# Editing a minibinder against arsenate reductase

The target was arsenate reductase from Streptomyces, an enzyme that converts arsenate to arsenite. The sequence used may cover just one domain of the protein.

Target sequence: MEIWINPACSKCRSAISLLDAEGAEYTVRRYLEDVPSAEEITAVLDRLHLEPWDITRTQEPVARELGLKEWPRDASARDRWITALTEHPKLIQRPIITADDGTALVARSEEAVREALSHSGKDRATEDGSTPA

The starting design, a helical minibinder of 73 residues: QNYLSKREATRLIRYRYYDIVKRMVNEQGVTLQQIYDSDVWDNIYARAEKYGLDTDQATDILENMVDEIKAQQ

The two are predicted to dock like this:
Amino acid sequence: MEIWINPACSKCRSAISLLDAEGAEYTVRRYLEDVPSAEEITAVLDRLHLEPWDITRTQEPVARELGLKEWPRDASARDRWITALTEHPKLIQRPIITADDGTALVARSEEAVREALSHSGKDRATEDGSTPA
Amino acid sequence: QNYLSKREATRLIRYRYYDIVKRMVNEQGVTLQQIYDSDVWDNIYARAEKYGLDTDQATDILENMVDEIKAQQ
């Protein structure tokens, strides 16, 4: 299980607290410091079954500077949106959990965090590598 | 330079914007995303920033207002 977090985000802290209380094993991606590549964002979007505009925080000042609300939300603009997320990682909605079975969720509620746990097994993943990368 | 605590900034922002946001939500059926796309969010954020708050703190203020308004429906 991997979680993309911003420590300043209350939803991220709530998600971590719940994972810890359930004894989950997870790795942390500090995506503002370790910025995801376009390939990583594409892979996460595919696992989320979402489009880049679905995970874009338009409340950020940079969203207005870019004019994001004027951008097409279709296939013609998809790569442009992904590039904006790589260049301005503050735009990325968080936290995002990628569960052990490869399911990804935007985990902004207790229900979403518990759903991610259900895709990762009940206890910490086994050390025998039963969950492939 | 009128940096304020989050508590003081919240009180002043709510005093100015609560009724505006309430009309948007209750009377116009505006969603939270539509508020973020509006000039109302720009004004809330600009005032929060002037008080020394960041985007995460300003987001909390707006989202708490919207949650309270919806709870009164």

The site centered on a target loop running from Thr56 to Glu60 and the helix after it, which carries Pro61 and Arg64. Nearby Arg57 and Arg94 of the target added positive charge to this largely polar surface.

The structures and binding effects described here came from a prediction model, so they are plausible guesses and not measurements. Each round applied edits to the working design, meaning the best one so far.

## Round 1: D37E+D42S+E63K

D37E+D42S+E63K scored below the starting design and was dropped. The binder's Asp37 had hydrogen bonded to target Thr58 and Lys69, its Asp42 had formed a salt bridge with target Arg64, and its Glu63 had grazed target Arg108. The variant could not be placed reliably on the target. Removing acids near arginines may have hurt, but no single edit could be blamed.

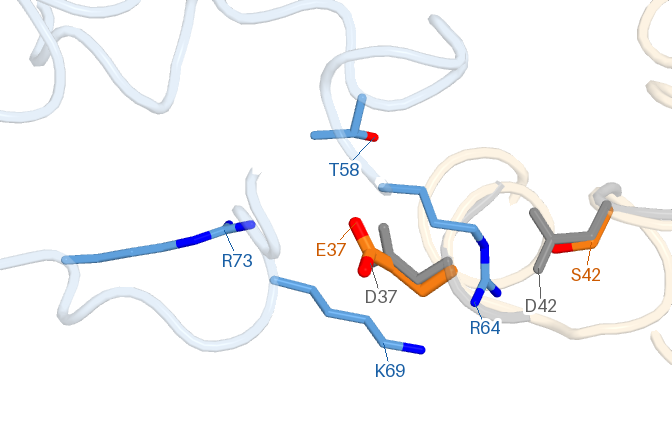
D37E and D42S are overlaid on the earlier design's pose beside target Thr58, Arg64, Lys69 and Arg73, with old side chains gray, new ones orange and target residues blue. Only one of the repeated predictions is pictured each time, with dashes for its possible hydrogen bonds; the discussion ignores those that don't recur across predictions.

## Round 2: D60R

D60R was predicted to bind more weakly and was discarded. Asp60, on the binder's fourth helix, had only brushed target Ser10, yet with arginine there the binding arrangement became uncertain. A long, positive side chain may fit poorly here, though so faint a contact explained little.

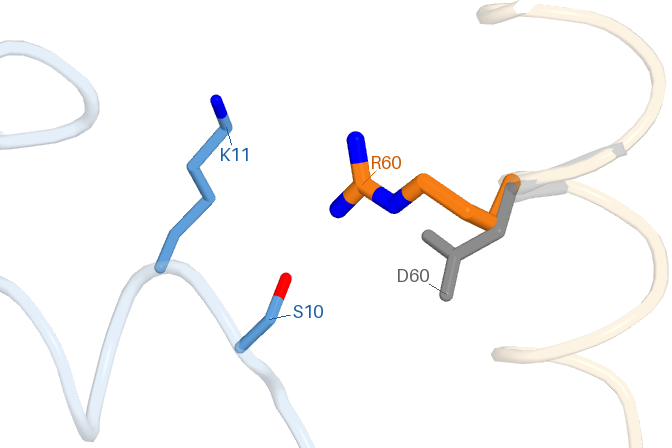
D60R is overlaid on the earlier design's pose near target Ser10 and Lys11.

## Round 3: T55K

T55K scored below the working design, so threonine stayed. The binder's Thr55, in helix 4, had rested against target Gln59 and Glu60 and hydrogen bonded to the latter. Lysine might seem a natural partner for glutamate, but no dependable complex emerged. The spot probably suited a short hydroxyl-bearing residue better than a long charged one.

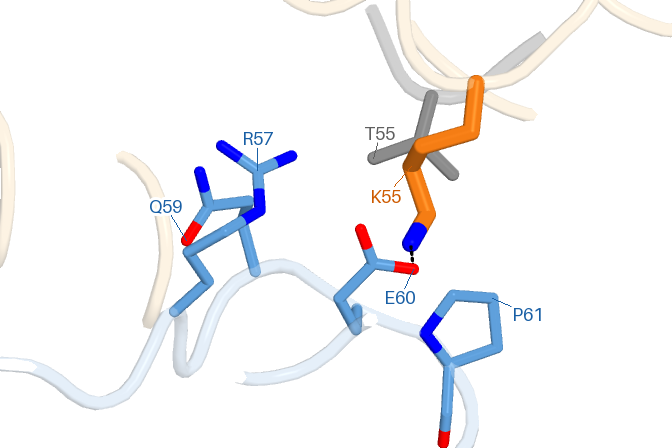
T55K is shown with target Arg57, Gln59, Glu60 and Pro61.

## Round 4: W41Y+Y45R+D56N

With W41Y+Y45R+D56N, predicted binding weakened, and the edits were set aside. In the binder's third helix, Trp41 had lain against target Gln59 and hydrogen bonded to its backbone, while Tyr45 had covered target Pro61. Binder Asp56, in helix 4, had formed salt bridges with target Arg57 and Arg94.

The variant had no clear placement. A smaller ring at 41, a lost ring at 45 and a lost charge at 56 could each have contributed.

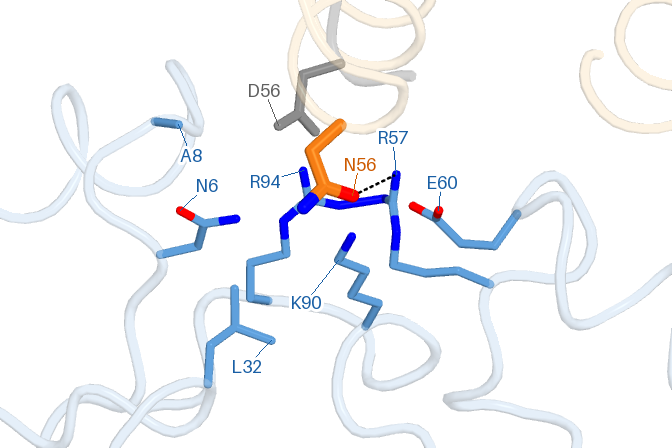
D56N is shown among target residues including Asn6, Arg57, Glu60 and Arg94.

## Round 5: Y45F

Y45F scored about level with the working design and was not adopted. The binder's Phe45 sat against target Pro61 as tyrosine had. Aromatic rings often stack well on proline, and this result suggested that the tyrosine hydroxyl added little.

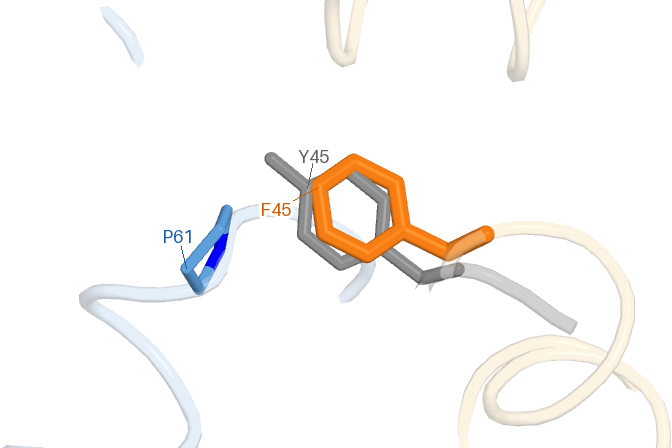
Y45F is shown beside target Pro61.

## Round 6: T59A

T59A left predicted binding essentially unchanged, and the working design stayed as it was. Thr59, in the binder's fourth helix, had lightly touched target Arg57 and Gln59, while alanine made no consistent contact. Threonine apparently contributed little that could be lost.

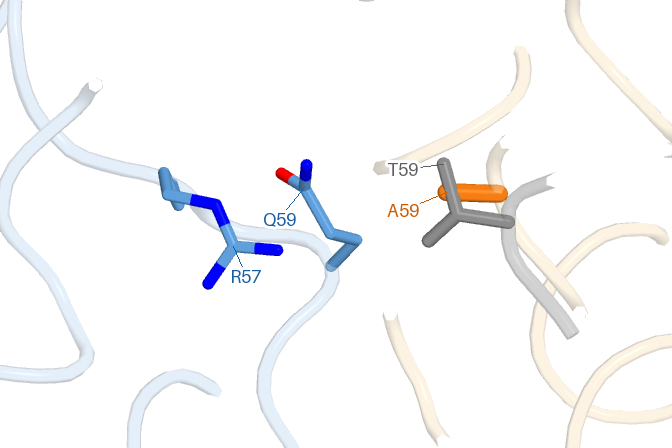
T59A is shown with target Arg57 and Gln59.

## Round 7: S38E

S38E scored below the working design and was dropped. Ser38, in the loop between binder helices 2 and 3, had made only glancing contact with target Arg64. Glutamate could in principle pair with that arginine, but the variant found no convincing position on the target. The turn may favor a small residue, although the contacts did not settle this.

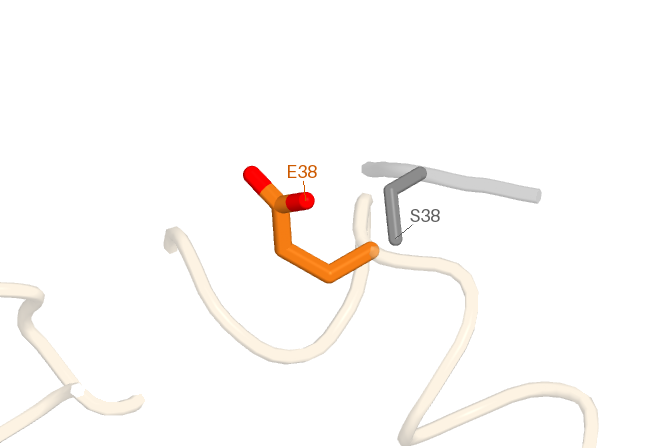
S38E is shown with no target residue close enough to draw.

## Round 8: T59S

T59S was predicted to bind more tightly and entered the working design. Where threonine had merely skimmed target Arg57 and Gln59, the binder's Ser59 hydrogen bonded to both.

Serine keeps threonine's hydroxyl but lacks its methyl group, which may have freed the hydroxyl to turn toward these partners. That reading also fitted the neutral result for alanine, which removed the methyl and the hydroxyl together.

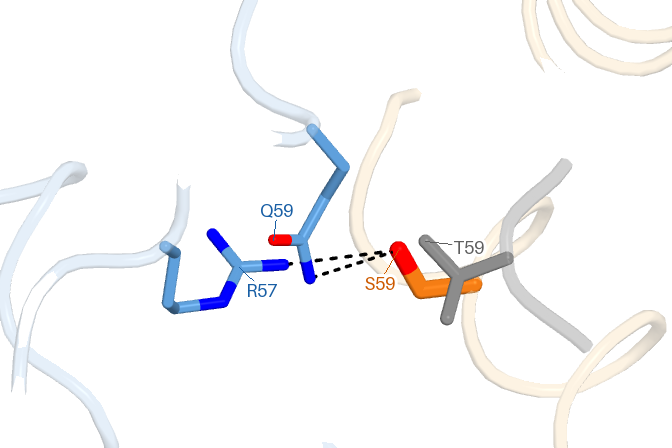
T59S is shown with target Arg57 and Gln59.

## Round 9: Y17F

Y17F scored on a par with the new working design and was not taken up. Neither ring at this position in the binder's first helix made lasting contact with the target. Elsewhere, binder Ser59 lost its hydrogen bond to target Arg57, suggesting that this particular bond was dispensable.

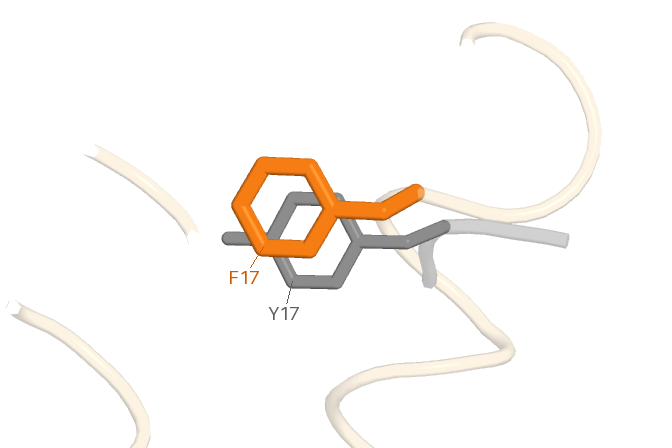
Y17F is shown with no target residue within drawing distance.

## Round 10: D37N+S59V+D67T

D37N+S59V+D67T scored far below the working design and was rejected. Beforehand, binder Asp37 had been only loosely in touch with target Thr58 and Lys69, binder Ser59 had hydrogen bonded to target Arg57 and Gln59, and binder Asp67 had formed a salt bridge with target Lys11.

No trustworthy complex was obtained. The edits removed both negative charge and the serine hydroxyl, and their effects could not be separated.

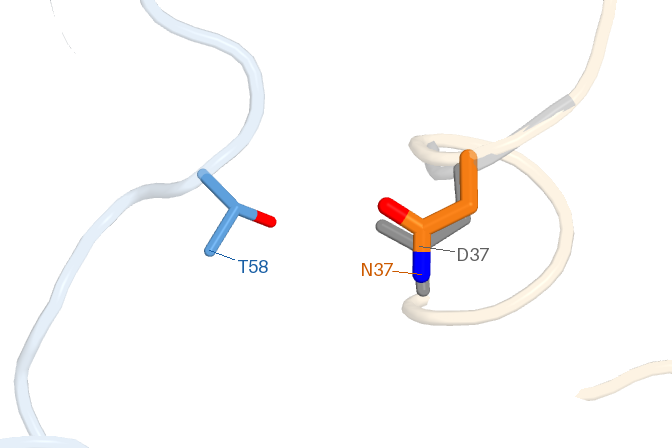
D37N is overlaid on the earlier design's pose next to target Thr58.

## Round 11: D42Q+D60Y

D42Q+D60Y was predicted to bind more weakly and was not kept. The binder's Gln42 still leaned on target Arg64 but, being neutral, could not retain the salt bridge. In the working design, binder Asp60 had hydrogen bonded to the side chain and backbone of target Ser10, whereas Tyr60 found no stable partner.

Binder Asp56 also lost contact with target Asn6 and Ala8. Together these losses seemed to outweigh any relief from binder Lys6 no longer sitting near the like-charged target Arg13.

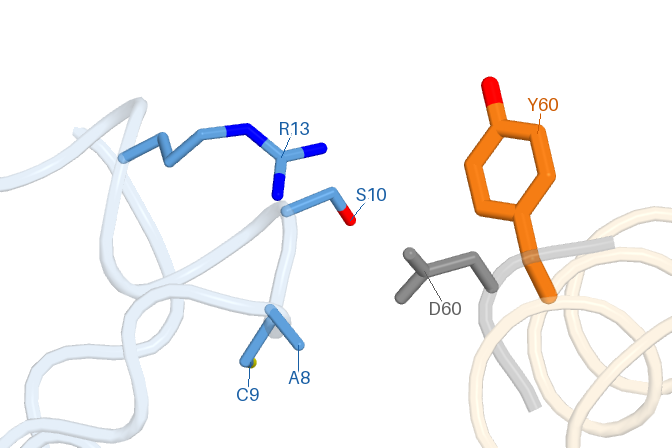
D60Y is shown with target Ala8, Cys9, Ser10 and Arg13.

## Round 12: Q33F+D60E

Q33F+D60E fell far below the working design in score and was discarded. Gln33, in the binder's second helix, had hydrogen bonded to target Thr58, which a phenylalanine side chain cannot do. Glutamate kept the charge of binder Asp60, but its extra length may have spoiled the fit at target Ser10. With the variant's placement uncertain, either edit or both could have been responsible.

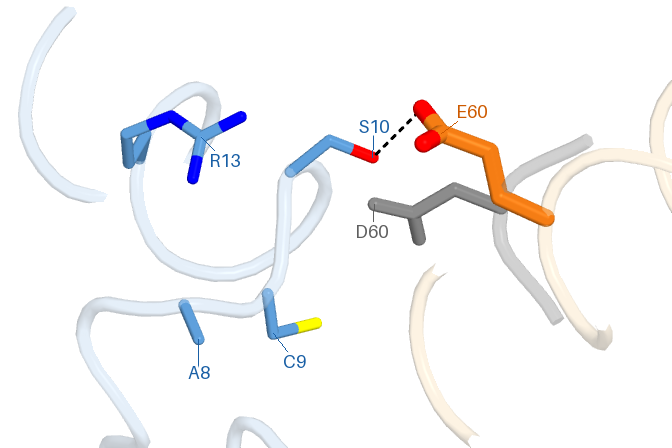
D60E is shown with target Ala8, Cys9, Ser10 and Arg13.

## Round 13: Q33S+D42Y

Q33S+D42Y was predicted to bind much more weakly, leaving the working design unchanged. Serine may have been too short to replace binder Gln33 in bonding to target Thr58, and tyrosine lacked the charge that had paired binder Asp42 with target Arg64. There was no reliable structure of the complex against which to check either idea.

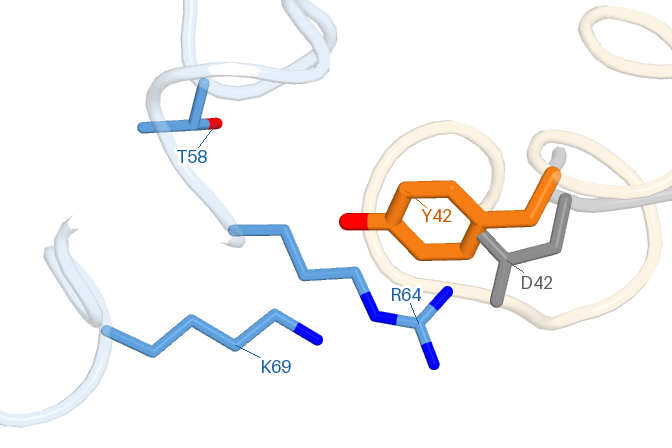
D42Y is shown with target Thr58, Arg64 and Lys69.

## Round 14: E63Q

E63Q scored far below the working design and was dropped. By this stage Glu63, in the binder's fourth helix, formed a salt bridge with target Arg108. Glutamine has nearly the same shape but no charge, and with it the binder lost its well-defined position. This lone edit gave the cleanest hint that a particular negative charge mattered.

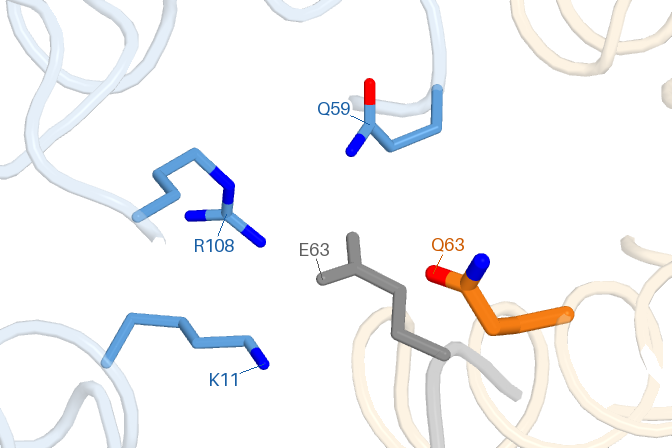
E63Q is shown with target Lys11, Gln59 and Arg108.

## Round 15: K6R+V30L+D37E

K6R+V30L+D37E was predicted to bind much more tightly, and all three edits were carried forward. Binder Asp37 had scarcely reached target Thr58 and Lys69. The longer Glu37 nestled against both, hydrogen bonded to Thr58, made a backbone hydrogen bond with Lys69 and formed a salt bridge with target Arg73.

In binder helix 1, Lys6 had sat near the like-charged target Arg13, while Arg6 made no persistent contact. Binder loop position 30 had no regular target contact as either valine or leucine.

Other contacts shifted too. Binder Gln33 traded its hydrogen bond with target Thr58 for one to the backbone of target Trp53, and binder Tyr36 and Ser38 gained backbone hydrogen bonds with target Arg64. Hydrogen bonds from binder Thr55 to target Glu60 and from binder Asp56 to target Asn6 disappeared.

Glu37 offered the most visible explanation, but it was never tested alone, and it had been part of the losing combination in round 1.

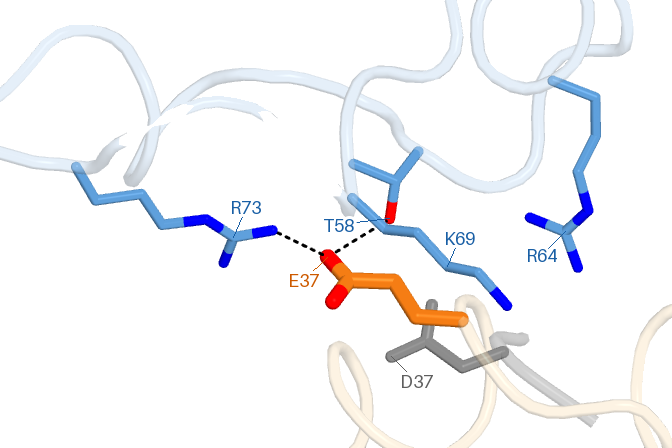
D37E is shown with target Thr58, Arg64, Lys69 and Arg73.

## Round 16: Y17F+E49V

Y17F+E49V scored above the working design, and both edits were kept. Neither binder position, 17 in helix 1 or 49 in helix 3, consistently touched the target before or after, so contacts did not explain the gain. Y17F alone had been neutral, but on an earlier design, so E49V could not safely take the credit.

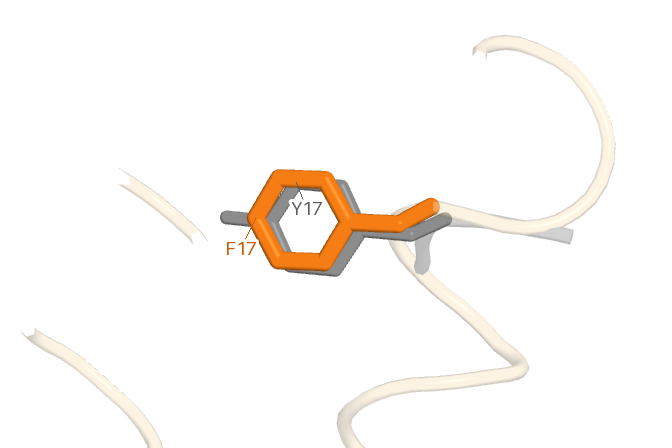
Y17F is shown without target residues, as none lay close enough to draw.

## The final design

The round 16 design was the best overall and scored far above the start, with a confidently predicted interface. It carried K6R+Y17F+V30L+D37E+E49V+T59S.

Final sequence: QNYLSRREATRLIRYRFYDIVKRMVNEQGLTLQQIYESDVWDNIYARAVKYGLDTDQASDILENMVDEIKAQQ

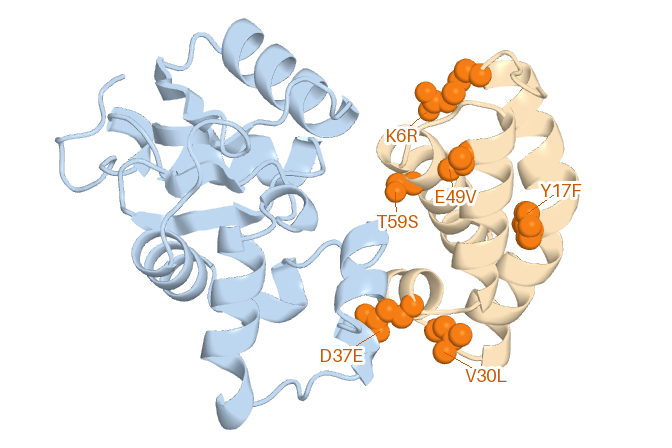
The whole final complex is shown with the target pale blue, the binder pale orange and side chains that differ from the start as orange spheres.

## What this target wants from a binder

The predictions favored acidic side chains placed to meet the target's arginines. Binder Glu37 paired with target Arg73, Asp42 with target Arg64, Asp56 with target Arg57 and Arg94, and Glu63 with target Arg108. The evidence for charge was strongest at binder position 63, since the others were edited only in combinations.

They also favored aromatic packing, with binder Tyr36 and Trp41 against target Gln59 and either tyrosine or phenylalanine at binder position 45 against target Pro61. Polar residues completed the fit: binder Gln33 bonded to target Arg73 and the target backbone at Trp53 and Thr56, compact binder Thr55 rested on target Gln59 and Glu60, and binder Asp60 bonded to target Ser10. Serine was preferred at binder position 59, although its hydrogen bonds did not persist in the final interface.

On the binder, the predictions argued against neutralizing Glu63, placing long positive side chains at 55 or 60, and putting glutamate at 38. Every combination that replaced Gln33 or Asp42 also scored lower. Negative charge appeared to help where it could reach a partner, rather than wherever it was added.